The surface covered by this antibody is built mostly from helices, with a proline-bearing loop and a little strand completing it. Its middle offers greasy side chains, leucines and alanines above all, while lysine, glutamate, histidine and glutamine supply charge and polarity close by. A binder here has to satisfy both characters at once. The protein is an ABM domain-containing protein from Pseudomonadota, and the sequence shown may be only one domain of it. Every verdict on binding below comes from a computed interface prediction, and the structures are modelled too; nothing has been measured, and whether any of these designs really binds is unknown.

Target sequence: MFLLLAELNAAPSATREVENILKGLVEVARSESGNLAYAVHRQQESATAFVLYELYRDRAACNEHLASTPVQQALKRFEHLLAAPPRIVFCDTVAAAGVG

Starting antibody, heavy (VH) and light (VL) variable domains: VH: QVHLQQSGAELMKPGASVKISCKATGYSETFVFQEWVKQRPGHGLEWLGEIFIVSGTIHYNEKFKGKATFTTDTSSNTAYMQLSSLTSEDSAVYYCSRIDIITFMRYWGQGTSVTVSS VL: DIVMTQATPSIPVTPGESVSISCRSNKSDENSESFQDVYWFLQRPGQSPRLLIFRTSPGRSGVPDRFSGSGSGTAFTLRISRVEAADVGIYFCLQEVDFPKTFGAGTKLELK

Modelled complex:
């Protein structure tokens, strides 16, 4: 499996809009056969920070998601809504429980 | 560290076509918009359109649809723009630029001068 | 198409002065949200344009704090405090809210 782990830090006035966009991306992921899990979290110690857990069958499935029109539009908006670029880590899964 | 290198200046006759290249070096990511921008003296900057490299999705400025055609060669990390049916109105400096949608970094090529003369 | 107007083609300055460069769009954001997606670019003589200000946010990495953007609705301003000789060139505003993306005609900043 292939993990995309992202930390997004919204500009203070943009937190609600970023959250709404991310909720929409969860819905996009529900229809993607290559996505195994898609979770959006608020960091407990930050009012503006989100953590995204995106698990894919493989790298190709992750790239398909990132290339999709809804994601392209979201990423363009994040340039205007985030305080800084996302921090993204790509990982190969070593072991897992509770996922397909 | 990212560098965009454009092809050299072109002197063209009316009615001809020209193909401008833009080679990217110094990175390996594919989540970028590649754009083309036209600059004429006294006319400022005009956005010609963009291509999302990983998907091949293109948005042309309608004013230049049919005039400009975008292509890419991913194996050489090179984007191309062809200008067809050249007129004096096409005489300009053409810039390529890239917008990385992950890092928010923006990069510009050095420009390619196209001169159309009779 | 959204038209971006920079009414002042040239501004002469003395080093150490503060200056404001104006840009105005012919359309407001049809959504009532504060949608302020205006970029400012500097093109120095013989060089490509480069990004200075992302929206109205100051303090983007690599941009001196003396550069700041502001604006609302259809009116946008780039302010440069304590102008330096290296600040000369042509300043362009850009909107990316709607396709096609459109630039202002530019405002040249030049030393007296």
């Amino acid at each position: 499996m292939f993990l995309l782990l992202a930390e997004l830090n919204a500009a203070p006035s943009a937190t609600r809009e970023v959250e709404n966009i991310l909720k929409g991306l969860v819905e996009v992921a529900r229809s993607e056969s290559g996505n195994l899990a898609y979770a959006v979290h608020r960091q407990q110690e930050s009012a503006t920070a989100f953590v995204l857990y995106e698990l894919y069958r493989d790298r190709a499935a992750c790239n398909e998601h990132l290339a999709s029109t809804p994601v392209q539009q979201a990423l363009k908006r994040f340039e205007h809504l985030l305080a800084a670029p996302p921090r993204i880590v790509f990982c190969d899964t070593v072991a897992a429980a509770g996922v397909g | 560290q990212v560098h965009l290198q454009q092809s050299g200046a072109e002197l063209m006759k009316p009615g001809a076509s020209v193909k401008i290249s833009c080679k990217a070096t110094g990175y390996s990511e594919t989540f970028v918009f590649q754009e083309w921008v036209k600059q004429r003296p006294g006319h400022g900057l005009e956005w010609l359109g963009e291509i999302f490299i990983v998907s091949g999705t293109i948005h042309y400025n309608e004013k230049f649809k049919g005039k400009a055609t975008f292509t890419t060669d991913t194996s050489s990390n090179t984007a191309y723009m062809q200008l067809s049916s050249l007129t004096s109105e096409d005489s300009a400096v053409y810039y390529c630029s890239r917008i990385d949608i992950i890092t928010f970094m923006r990069y510009w090529g050095q420009g390619t001068s196209v001169t159309v003369s009779s | 198409d959204i038209v971006m107007t920079q009414a002042t083609p040239s501004i002469p300055v003395t080093p150490g002065e503060s200056v404001s460069i104006s840009c105005r769009s012919n359309k407001s954001d049809e959504n009532s949200e504060s949608f302020q997606d205006v970029y400012w670019f500097l093109q120095r003589p013989g060089q490509s344009p480069r990004l200075l200000i992302f929206r109205t946010s100051p303090g983007r990495s690599g941009v001196p704090d003396r550069f700041s953007g502001s604006g609302s609705g259809t009116a946008f301003t780039l302010r440069i405090s304590r102008v330096e000789a290296a600040d000369v060139g042509i300043y362009f505003c850009l909107q990316e809210v709607d396709f096609p993306k459109t630039f202002g005609a530019g405002t040249k900043l030049e030393l007296k």

Residues are numbered sequentially along each chain as shown. In the starting model, VH does much of the greasy work: Phe31 rests on the target's Leu66, Ile101 on Leu75, Ile102 on Ile88, and Phe104 spreads across Phe78, Leu82, Ala84, Pro85 and Pro86. VH Glu50 forms a salt bridge with the target's Lys76, and VH Arg106 forms one with Glu79. VL gathers around Glu79 and His80, using Asp37, Tyr39, Phe54 and Arg55. Each round below tests one swap, or several together, on the best design so far, which is called the current lead.

The first round makes the swap I102L in CDR-H3 of VH. The original isoleucine sits against the target's Ile88. The predicted entry for I102L lists its effect on binding as unfavorable, so the starting design stays the current lead. The model cannot place the new leucine reliably, so there are no contacts to interpret. Isoleucine and leucine are alike in size and greasiness, and nothing here explains the loss.

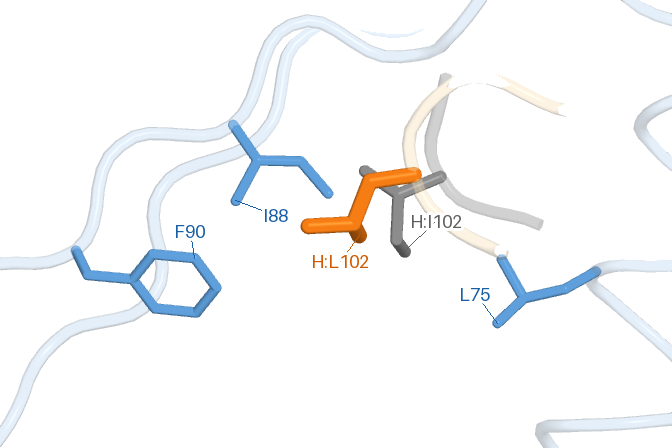
Close-up of VH I102L, with the old side chain in gray, the new one in orange and the target's Leu75, Ile88 and Phe90 in blue. In every panel, a dashed line is a polar contact in that particular model; the discussion ignores those that don't recur across predictions.

The second round turns to CDR-L1 with VL D37A. Asp37 hydrogen-bonds to the target's His80. For the D37A variant, the predicted binding affinity declines, and the current lead is unchanged. The variant's placement is again unreliable, but alanine's small, nonpolar side chain cannot make the aspartate's hydrogen bond, which probably contributes to the loss.

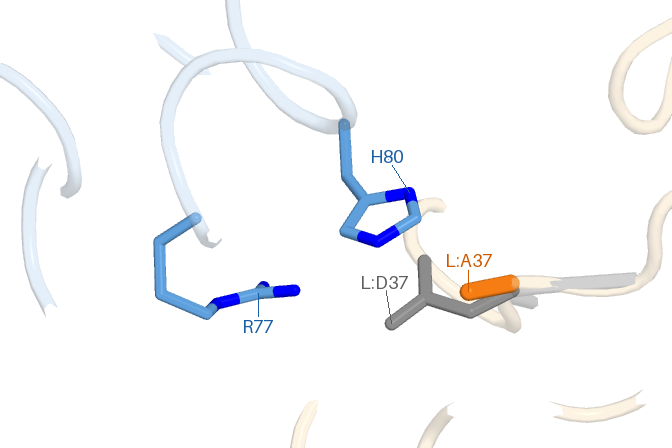
Close-up of VL D37A, laid onto the earlier design's pose, with the target's Arg77 and His80.

The third round combines VH I102L + VH F104W + VL F35I. On the target, Ile102 touches Ile88, Phe104 covers Phe78, Glu79, Leu82, Ala84, Pro85 and Pro86, and VL Phe35 in CDR-L1 lies on Arg77. Summed up in a word, the combination is predicted to be better, and it becomes the current lead. Leu102 now rests on Leu75, Trp104 keeps every contact of the phenylalanine, and VL Ile35 has no lasting contact. The gain comes despite the loss of VH Ser55's hydrogen bond to Gln72 and VH Arg106's salt bridge with Glu79. Tryptophan's larger aromatic surface may help, but the round does not separate the three swaps. It does show that leucine at 102, unfavorable by itself in the starting design, can be carried in a better one.

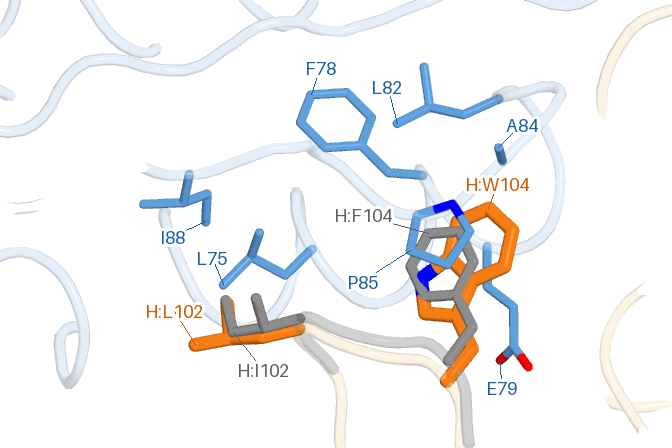
Close-up of VH I102L + F104W, with the target's Leu75, Phe78, Glu79, Leu82, Ala84, Pro85 and Ile88.

The fourth round brings together VH F33L + VH F52L + VL Y39G. Phe33 in CDR-H1 lies against the target's Lys76, Phe52 in CDR-H2 against Ala67 and Gln72, and Tyr39 in CDR-L1 both hydrogen-bonds to Glu79 and covers Glu79 and His80. The binder bearing these swaps is predicted to engage the target far less tightly than the current lead does, so it is set aside. No reliable placement emerges for the new residues. All three swaps remove an aromatic ring, a plausible shared cause, though the share of each is unknown.

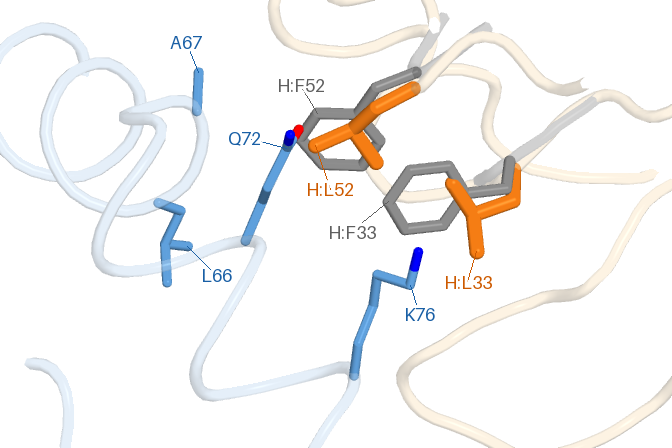
Close-up of VH F33L + F52L, laid onto the earlier design's pose, with the target's Leu66, Ala67, Gln72 and Lys76.

The fifth round is a single swap in CDR-H2, VH E50T. Glu50 holds the target's Lys76 through a salt bridge. The predicted effect of E50T on binding is listed as unfavorable, and the current lead stands. The model does not settle on a dependable position for Thr50. Threonine is polar but uncharged, so it cannot replace the salt bridge, and that is the likely cost.

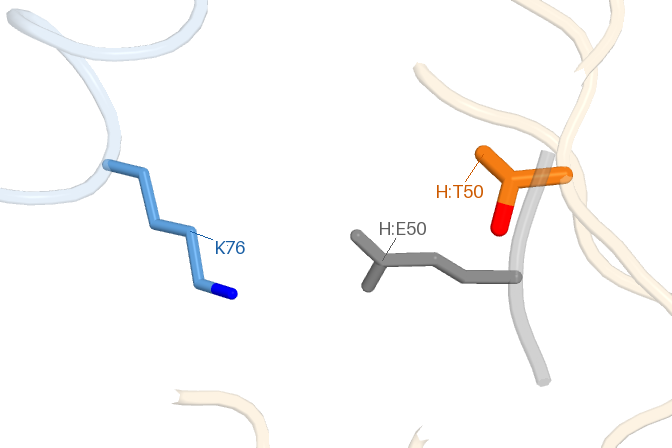
Close-up of VH E50T, with the target's Lys76.

The sixth round pairs VH F31D + VL F54S. Phe31 in CDR-H1 rests on the target's Leu66, while VL Phe54, a framework residue, covers Glu79 and His80. For this variant, the predicted binding affinity declines sharply, and the current lead is kept. Neither new side chain is placed with confidence. Putting a charged aspartate where a ring met leucine is a probable liability, but the serine changed alongside it may share the blame.

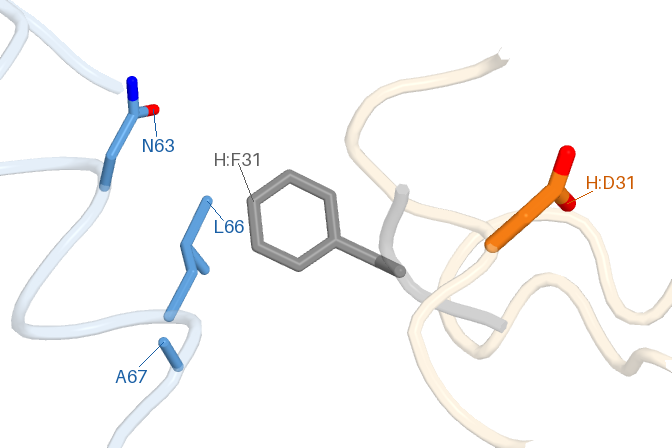
Close-up of VH F31D, with the target's Asn63, Leu66 and Ala67.

The seventh round tries VH L102F + VH W104N + VL R55M. In the current lead, Leu102 touches the target's Leu75, Trp104 spans Phe78, Glu79, Leu82, Ala84, Pro85 and Pro86, and VL Arg55 in CDR-L2 hydrogen-bonds to the backbone of His80 and Leu82. In a word, the combination is predicted to be neutral, and the current lead remains. The binder shifts on the surface. Phe102 reaches Leu66, Leu75, Ile88 and Phe90, Asn104 keeps only Glu79, and Met55 has slight contact with His80. VH Glu50 also loses its salt bridge with Lys76. The larger greasy contact of Phe102 may offset these losses, but the three effects cannot be told apart.

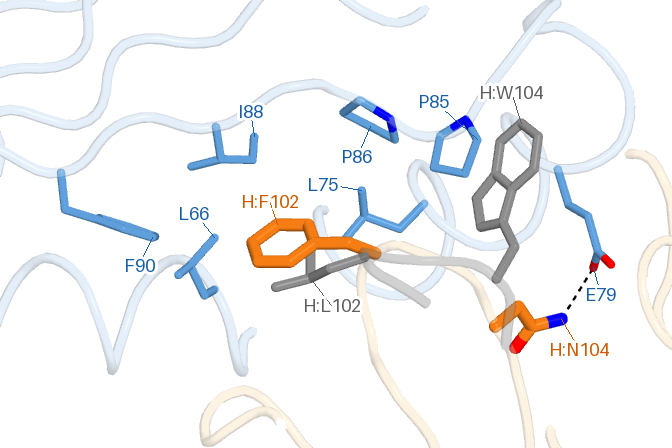
Close-up of VH L102F + W104N, with the target's Leu66, Leu75, Glu79, Pro85, Pro86, Ile88 and Phe90.

The eighth round returns to CDR-L1 with VL D37E. In the current lead, Asp37 has only a marginal contact with the target's His80. The binder bearing D37E is predicted to engage the target less tightly than the current lead does, and it is not carried forward. Glu37 touches His80 just as lightly, while VH Arg106 regains a salt bridge with Glu79. These contacts do not explain the decline; the glutamate's extra length is the only obvious difference.

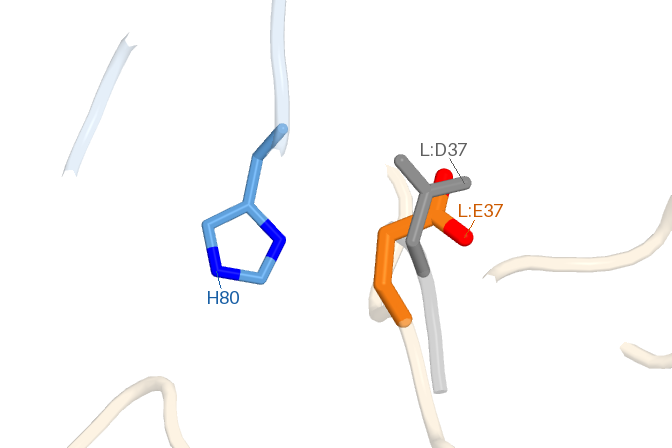
Close-up of VL D37E, with the target's His80.

The ninth round makes another change in CDR-H2, VH E50P. Glu50 still pairs with the target's Lys76 in the current lead. The predicted entry for E50P lists its effect on binding as strongly unfavorable, so the glutamate stays. No trustworthy placement is available for Pro50, but proline has no charge to offer the lysine, and the lost salt bridge is a likely part of the damage.

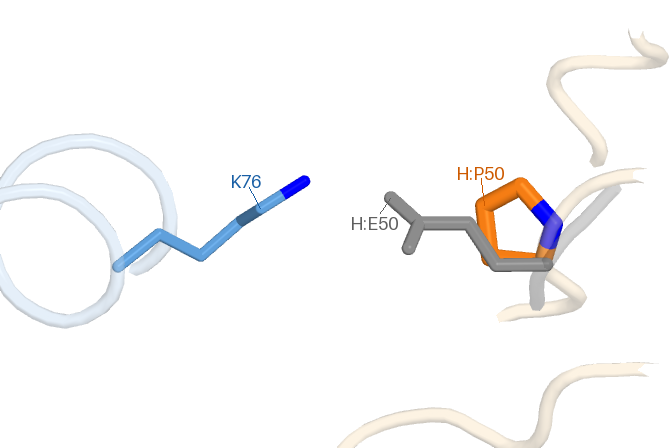
Close-up of VH E50P, laid onto the earlier design's pose, with the target's Lys76.

The tenth round joins VH I101L + VL K101Y, two residues that share a number on different chains. VH Ile101 in CDR-H3 rests on the target's Leu75. VL Lys101 in CDR-L3 sits near Lys76, positive facing positive. For this pair, the predicted binding affinity improves by a large margin, and the variant becomes the current lead. VH Leu101 keeps Leu75, and VL Tyr101 both hydrogen-bonds to Lys76 and lies against it. The binder also shifts, bringing VH Phe31 onto Leu75, Ile88 and Phe90, while VH Phe52 and Val54 leave Ala67. Removing the repulsion between two lysines is a reasonable explanation, though neither swap is tested alone.

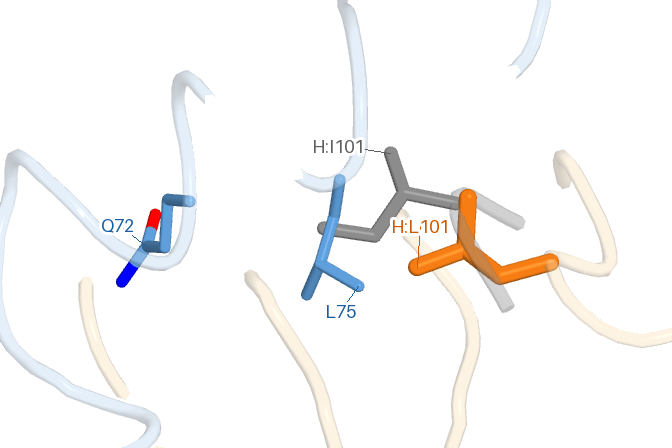
Close-up of VH I101L, with the target's Gln72 and Leu75.

The eleventh round is VH F33R in CDR-H1. Phe33 now lies against the target's Gln72 and Lys76. In a word, F33R is predicted to be better, and by a wide margin, so it becomes the current lead. Arg33 keeps contact with Lys76 and adds a salt bridge with Glu79. The pose moves too: VH Phe31 trades Leu75, Ile88 and Phe90 for Asn63, and VH Phe52 gains Gln73 and Lys76. Since this is a single swap, the gain belongs to it, and the new pairing of opposite charges is the likely source.

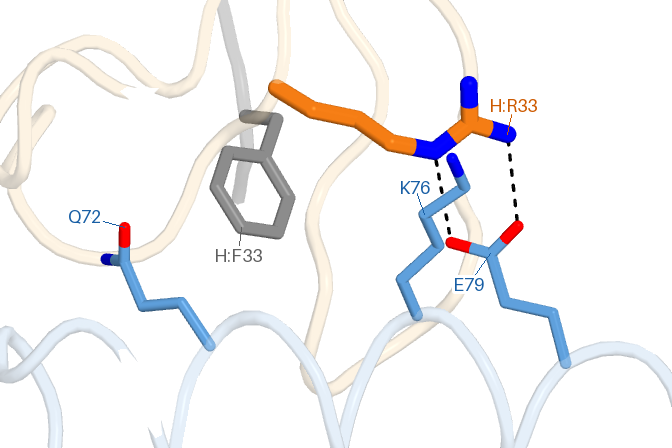
Close-up of VH F33R, with the target's Gln72, Lys76 and Glu79.

The twelfth round trims CDR-H2 with VH S55G. Ser55 touches the target's Thr69 and hydrogen-bonds to Gln72. The binder bearing S55G is predicted to engage the target about as tightly as the current lead does, and the lead is unchanged. Gly55 makes no lasting contact, but the backbone of neighboring VH Val54 now hydrogen-bonds to Gln72. That substitute bond may be why the missing side chain costs so little.

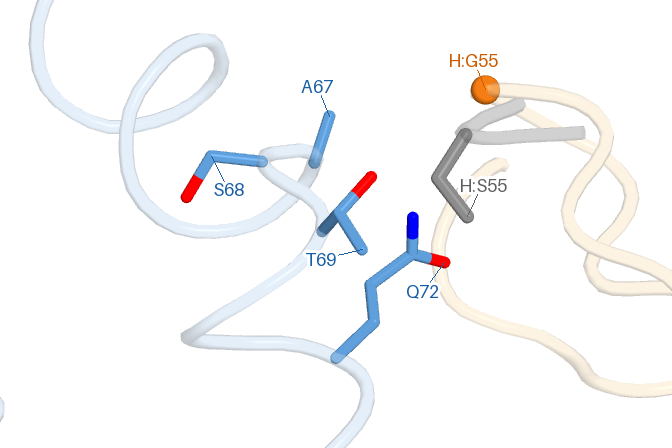
Close-up of VH S55G, with the target's Ala67, Ser68, Thr69 and Gln72.

The thirteenth round changes two neighbors in CDR-H3, VH L101G + VH L102S. Leu101 covers the target's Gln72, Leu75 and Lys76, and Leu102 covers Leu75 and Ile88. The predicted effect on binding is listed as strongly unfavorable, and both leucines are retained. Gly101 and Ser102 make only glancing contacts, and VH Trp104 loses Phe78. VH Phe31 moves onto Leu75 and Ile88 without rescuing the design. Two small residues probably leave too little greasy surface, although the pair does not show which loss matters more.

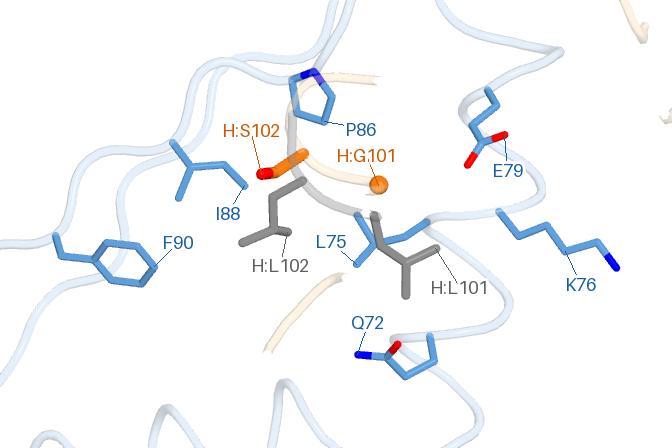
Close-up of VH L101G + L102S, with the target's Gln72, Leu75, Lys76, Glu79, Pro86, Ile88 and Phe90.

The fourteenth round changes one of those positions alone, with VH L101N. Leu101 has the same three partners on the target: Gln72, Leu75 and Lys76. For the L101N variant, the predicted binding affinity declines steeply, and the current lead stays. Asn101 still touches Leu75 and Lys76 but loses Gln72. Asparagine is similar in size to leucine but polar, so a poor match to Leu75 is the likely problem. VH Ser55's hydrogen bond to Gln72 is lost as well, but the mild result of S55G suggests that this is not the main cost.

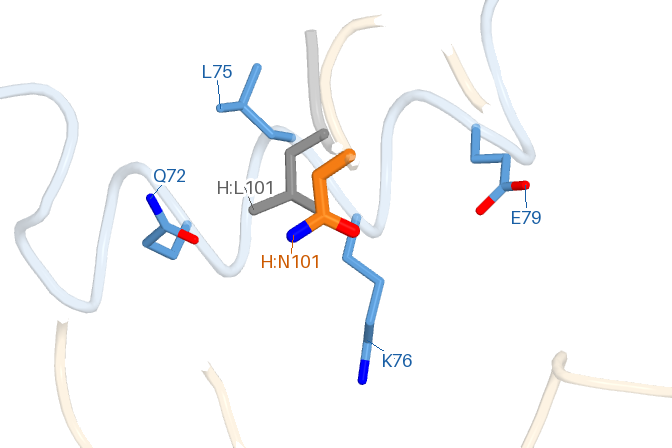
Close-up of VH L101N, with the target's Gln72, Leu75, Lys76 and Glu79.

The fifteenth round combines VH F52L + VL I35V + VL Y101L. Phe52 lies on the target's Gln72, Gln73 and Lys76. VL Ile35 touches Ala11 and His80 and shares a backbone-to-backbone hydrogen bond with His80, while VL Tyr101 hydrogen-bonds to Lys76. In a word, the combination is predicted to be worse, and far worse, so the current lead is kept. Leu52 loses Lys76, and neither Val35 nor Leu101 of VL holds a lasting contact. Leucine cannot make the tyrosine's side-chain hydrogen bond, one plausible cost among three changes that cannot be separated.

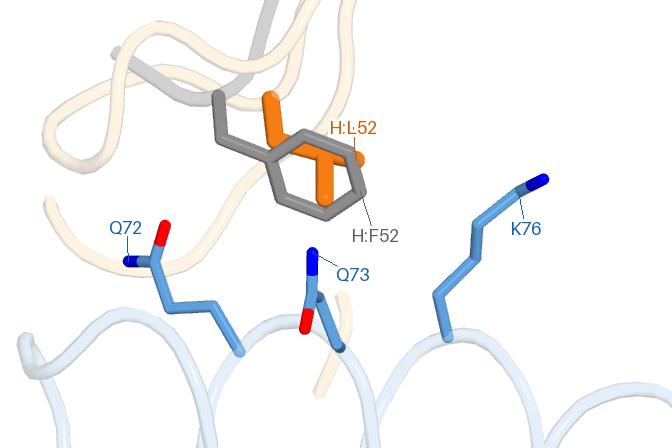
Close-up of VH F52L, with the target's Gln72, Gln73 and Lys76.

The sixteenth round is VH L102F alone. Leu102 sits on the target's Leu75 and Ile88. The binder bearing L102F is predicted to engage the target about as tightly as the current lead does, so the leucine stays. Phe102 keeps both contacts and adds Leu66. Both side chains are greasy, which probably explains why the exchange is tolerated; the extra contact brings no clear gain.

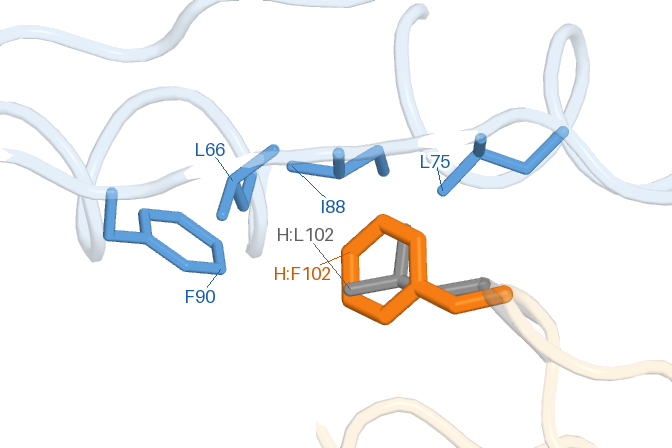
Close-up of VH L102F, with the target's Leu66, Leu75, Ile88 and Phe90.

The seventeenth round combines VH L102R + VL S34G + VL Y101M. Leu102 again covers the target's Leu75 and Ile88, VL Ser34 in CDR-L1 only grazes His80 and Leu81, and VL Tyr101 hydrogen-bonds to Lys76. The predicted effect on binding is listed as unfavorable, and the current lead is not replaced. Arg102 stays on Ile88 and hydrogen-bonds to its backbone but gives up Leu75. Gly34 has no lasting contact, and Met101 scarcely meets Lys76. Placing a charged residue among greasy neighbors is a likely handicap, though the loss of the tyrosine could matter as much.

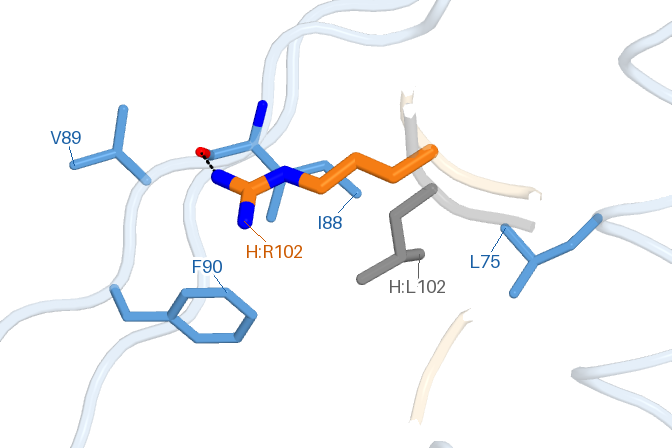
Close-up of VH L102R, with the target's Leu75, Ile88, Val89 and Phe90.

The best design overall is therefore the one reached with F33R in the eleventh round. It differs from the start by VH F33R, I101L, I102L and F104W, and by VL F35I and K101Y. It is predicted to bind far better than the starting design, and its modelled interface is a confident one.

Final antibody, VH and VL: VH: QVHLQQSGAELMKPGASVKISCKATGYSETFVRQEWVKQRPGHGLEWLGEIFIVSGTIHYNEKFKGKATFTTDTSSNTAYMQLSSLTSEDSAVYYCSRIDLLTWMRYWGQGTSVTVSS VL: DIVMTQATPSIPVTPGESVSISCRSNKSDENSESIQDVYWFLQRPGQSPRLLIFRTSPGRSGVPDRFSGSGSGTAFTLRISRVEAADVGIYFCLQEVDFPYTFGAGTKLELK

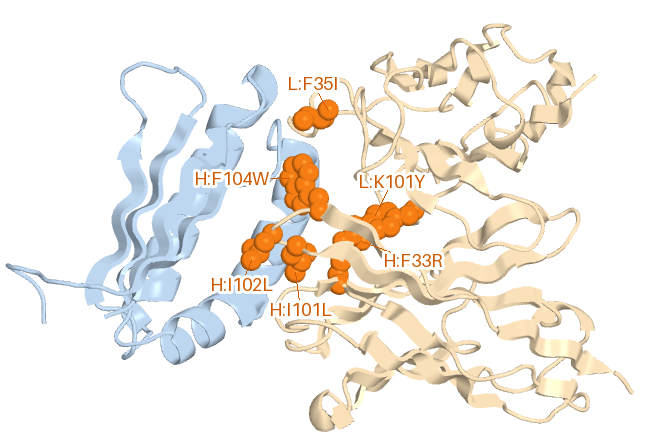
The whole final complex, with the target in pale blue, the binder in pale orange and the side chains that differ from the start as orange spheres.

What this target wants, as far as the predictions favor anything, is a greasy center held in place by well-matched charges. The clearest charge lesson is at VH 50, where glutamate pairs with the target's Lys76 and both threonine and proline lose ground. At VH 33, arginine is strongly favored over phenylalanine, probably because it reaches Glu79. The greasy center depends on VH 101: leucine suits Leu75, while asparagine alone is costly. At VH 102, leucine and phenylalanine are equally acceptable in the final setting. Serine and arginine there appear only in losing combinations, so caution is wiser than a firm rule.

Other positions carry more doubt. A broad aromatic residue at VH 104 fits the surface around Phe78, Leu82, Ala84 and Pro85, yet asparagine appears there in a combination that breaks even. VH Phe31 and Phe52, and VL Tyr39 and Phe54, are best kept, since replacing them features only in heavily losing combinations. On VL, aspartate at 37 is preferred near His80, with both alanine and glutamate worse. At VL 101, tyrosine is a sensible partner for Lys76: lysine puts like charges together, and leucine and methionine lose the hydrogen bond, though every test there involves other swaps. VH 55 is more forgiving, and glycine will do. The main things to avoid are losing the acid that faces Lys76, placing an unpaired positive charge beside that lysine, and putting polar or very small side chains against Leu75.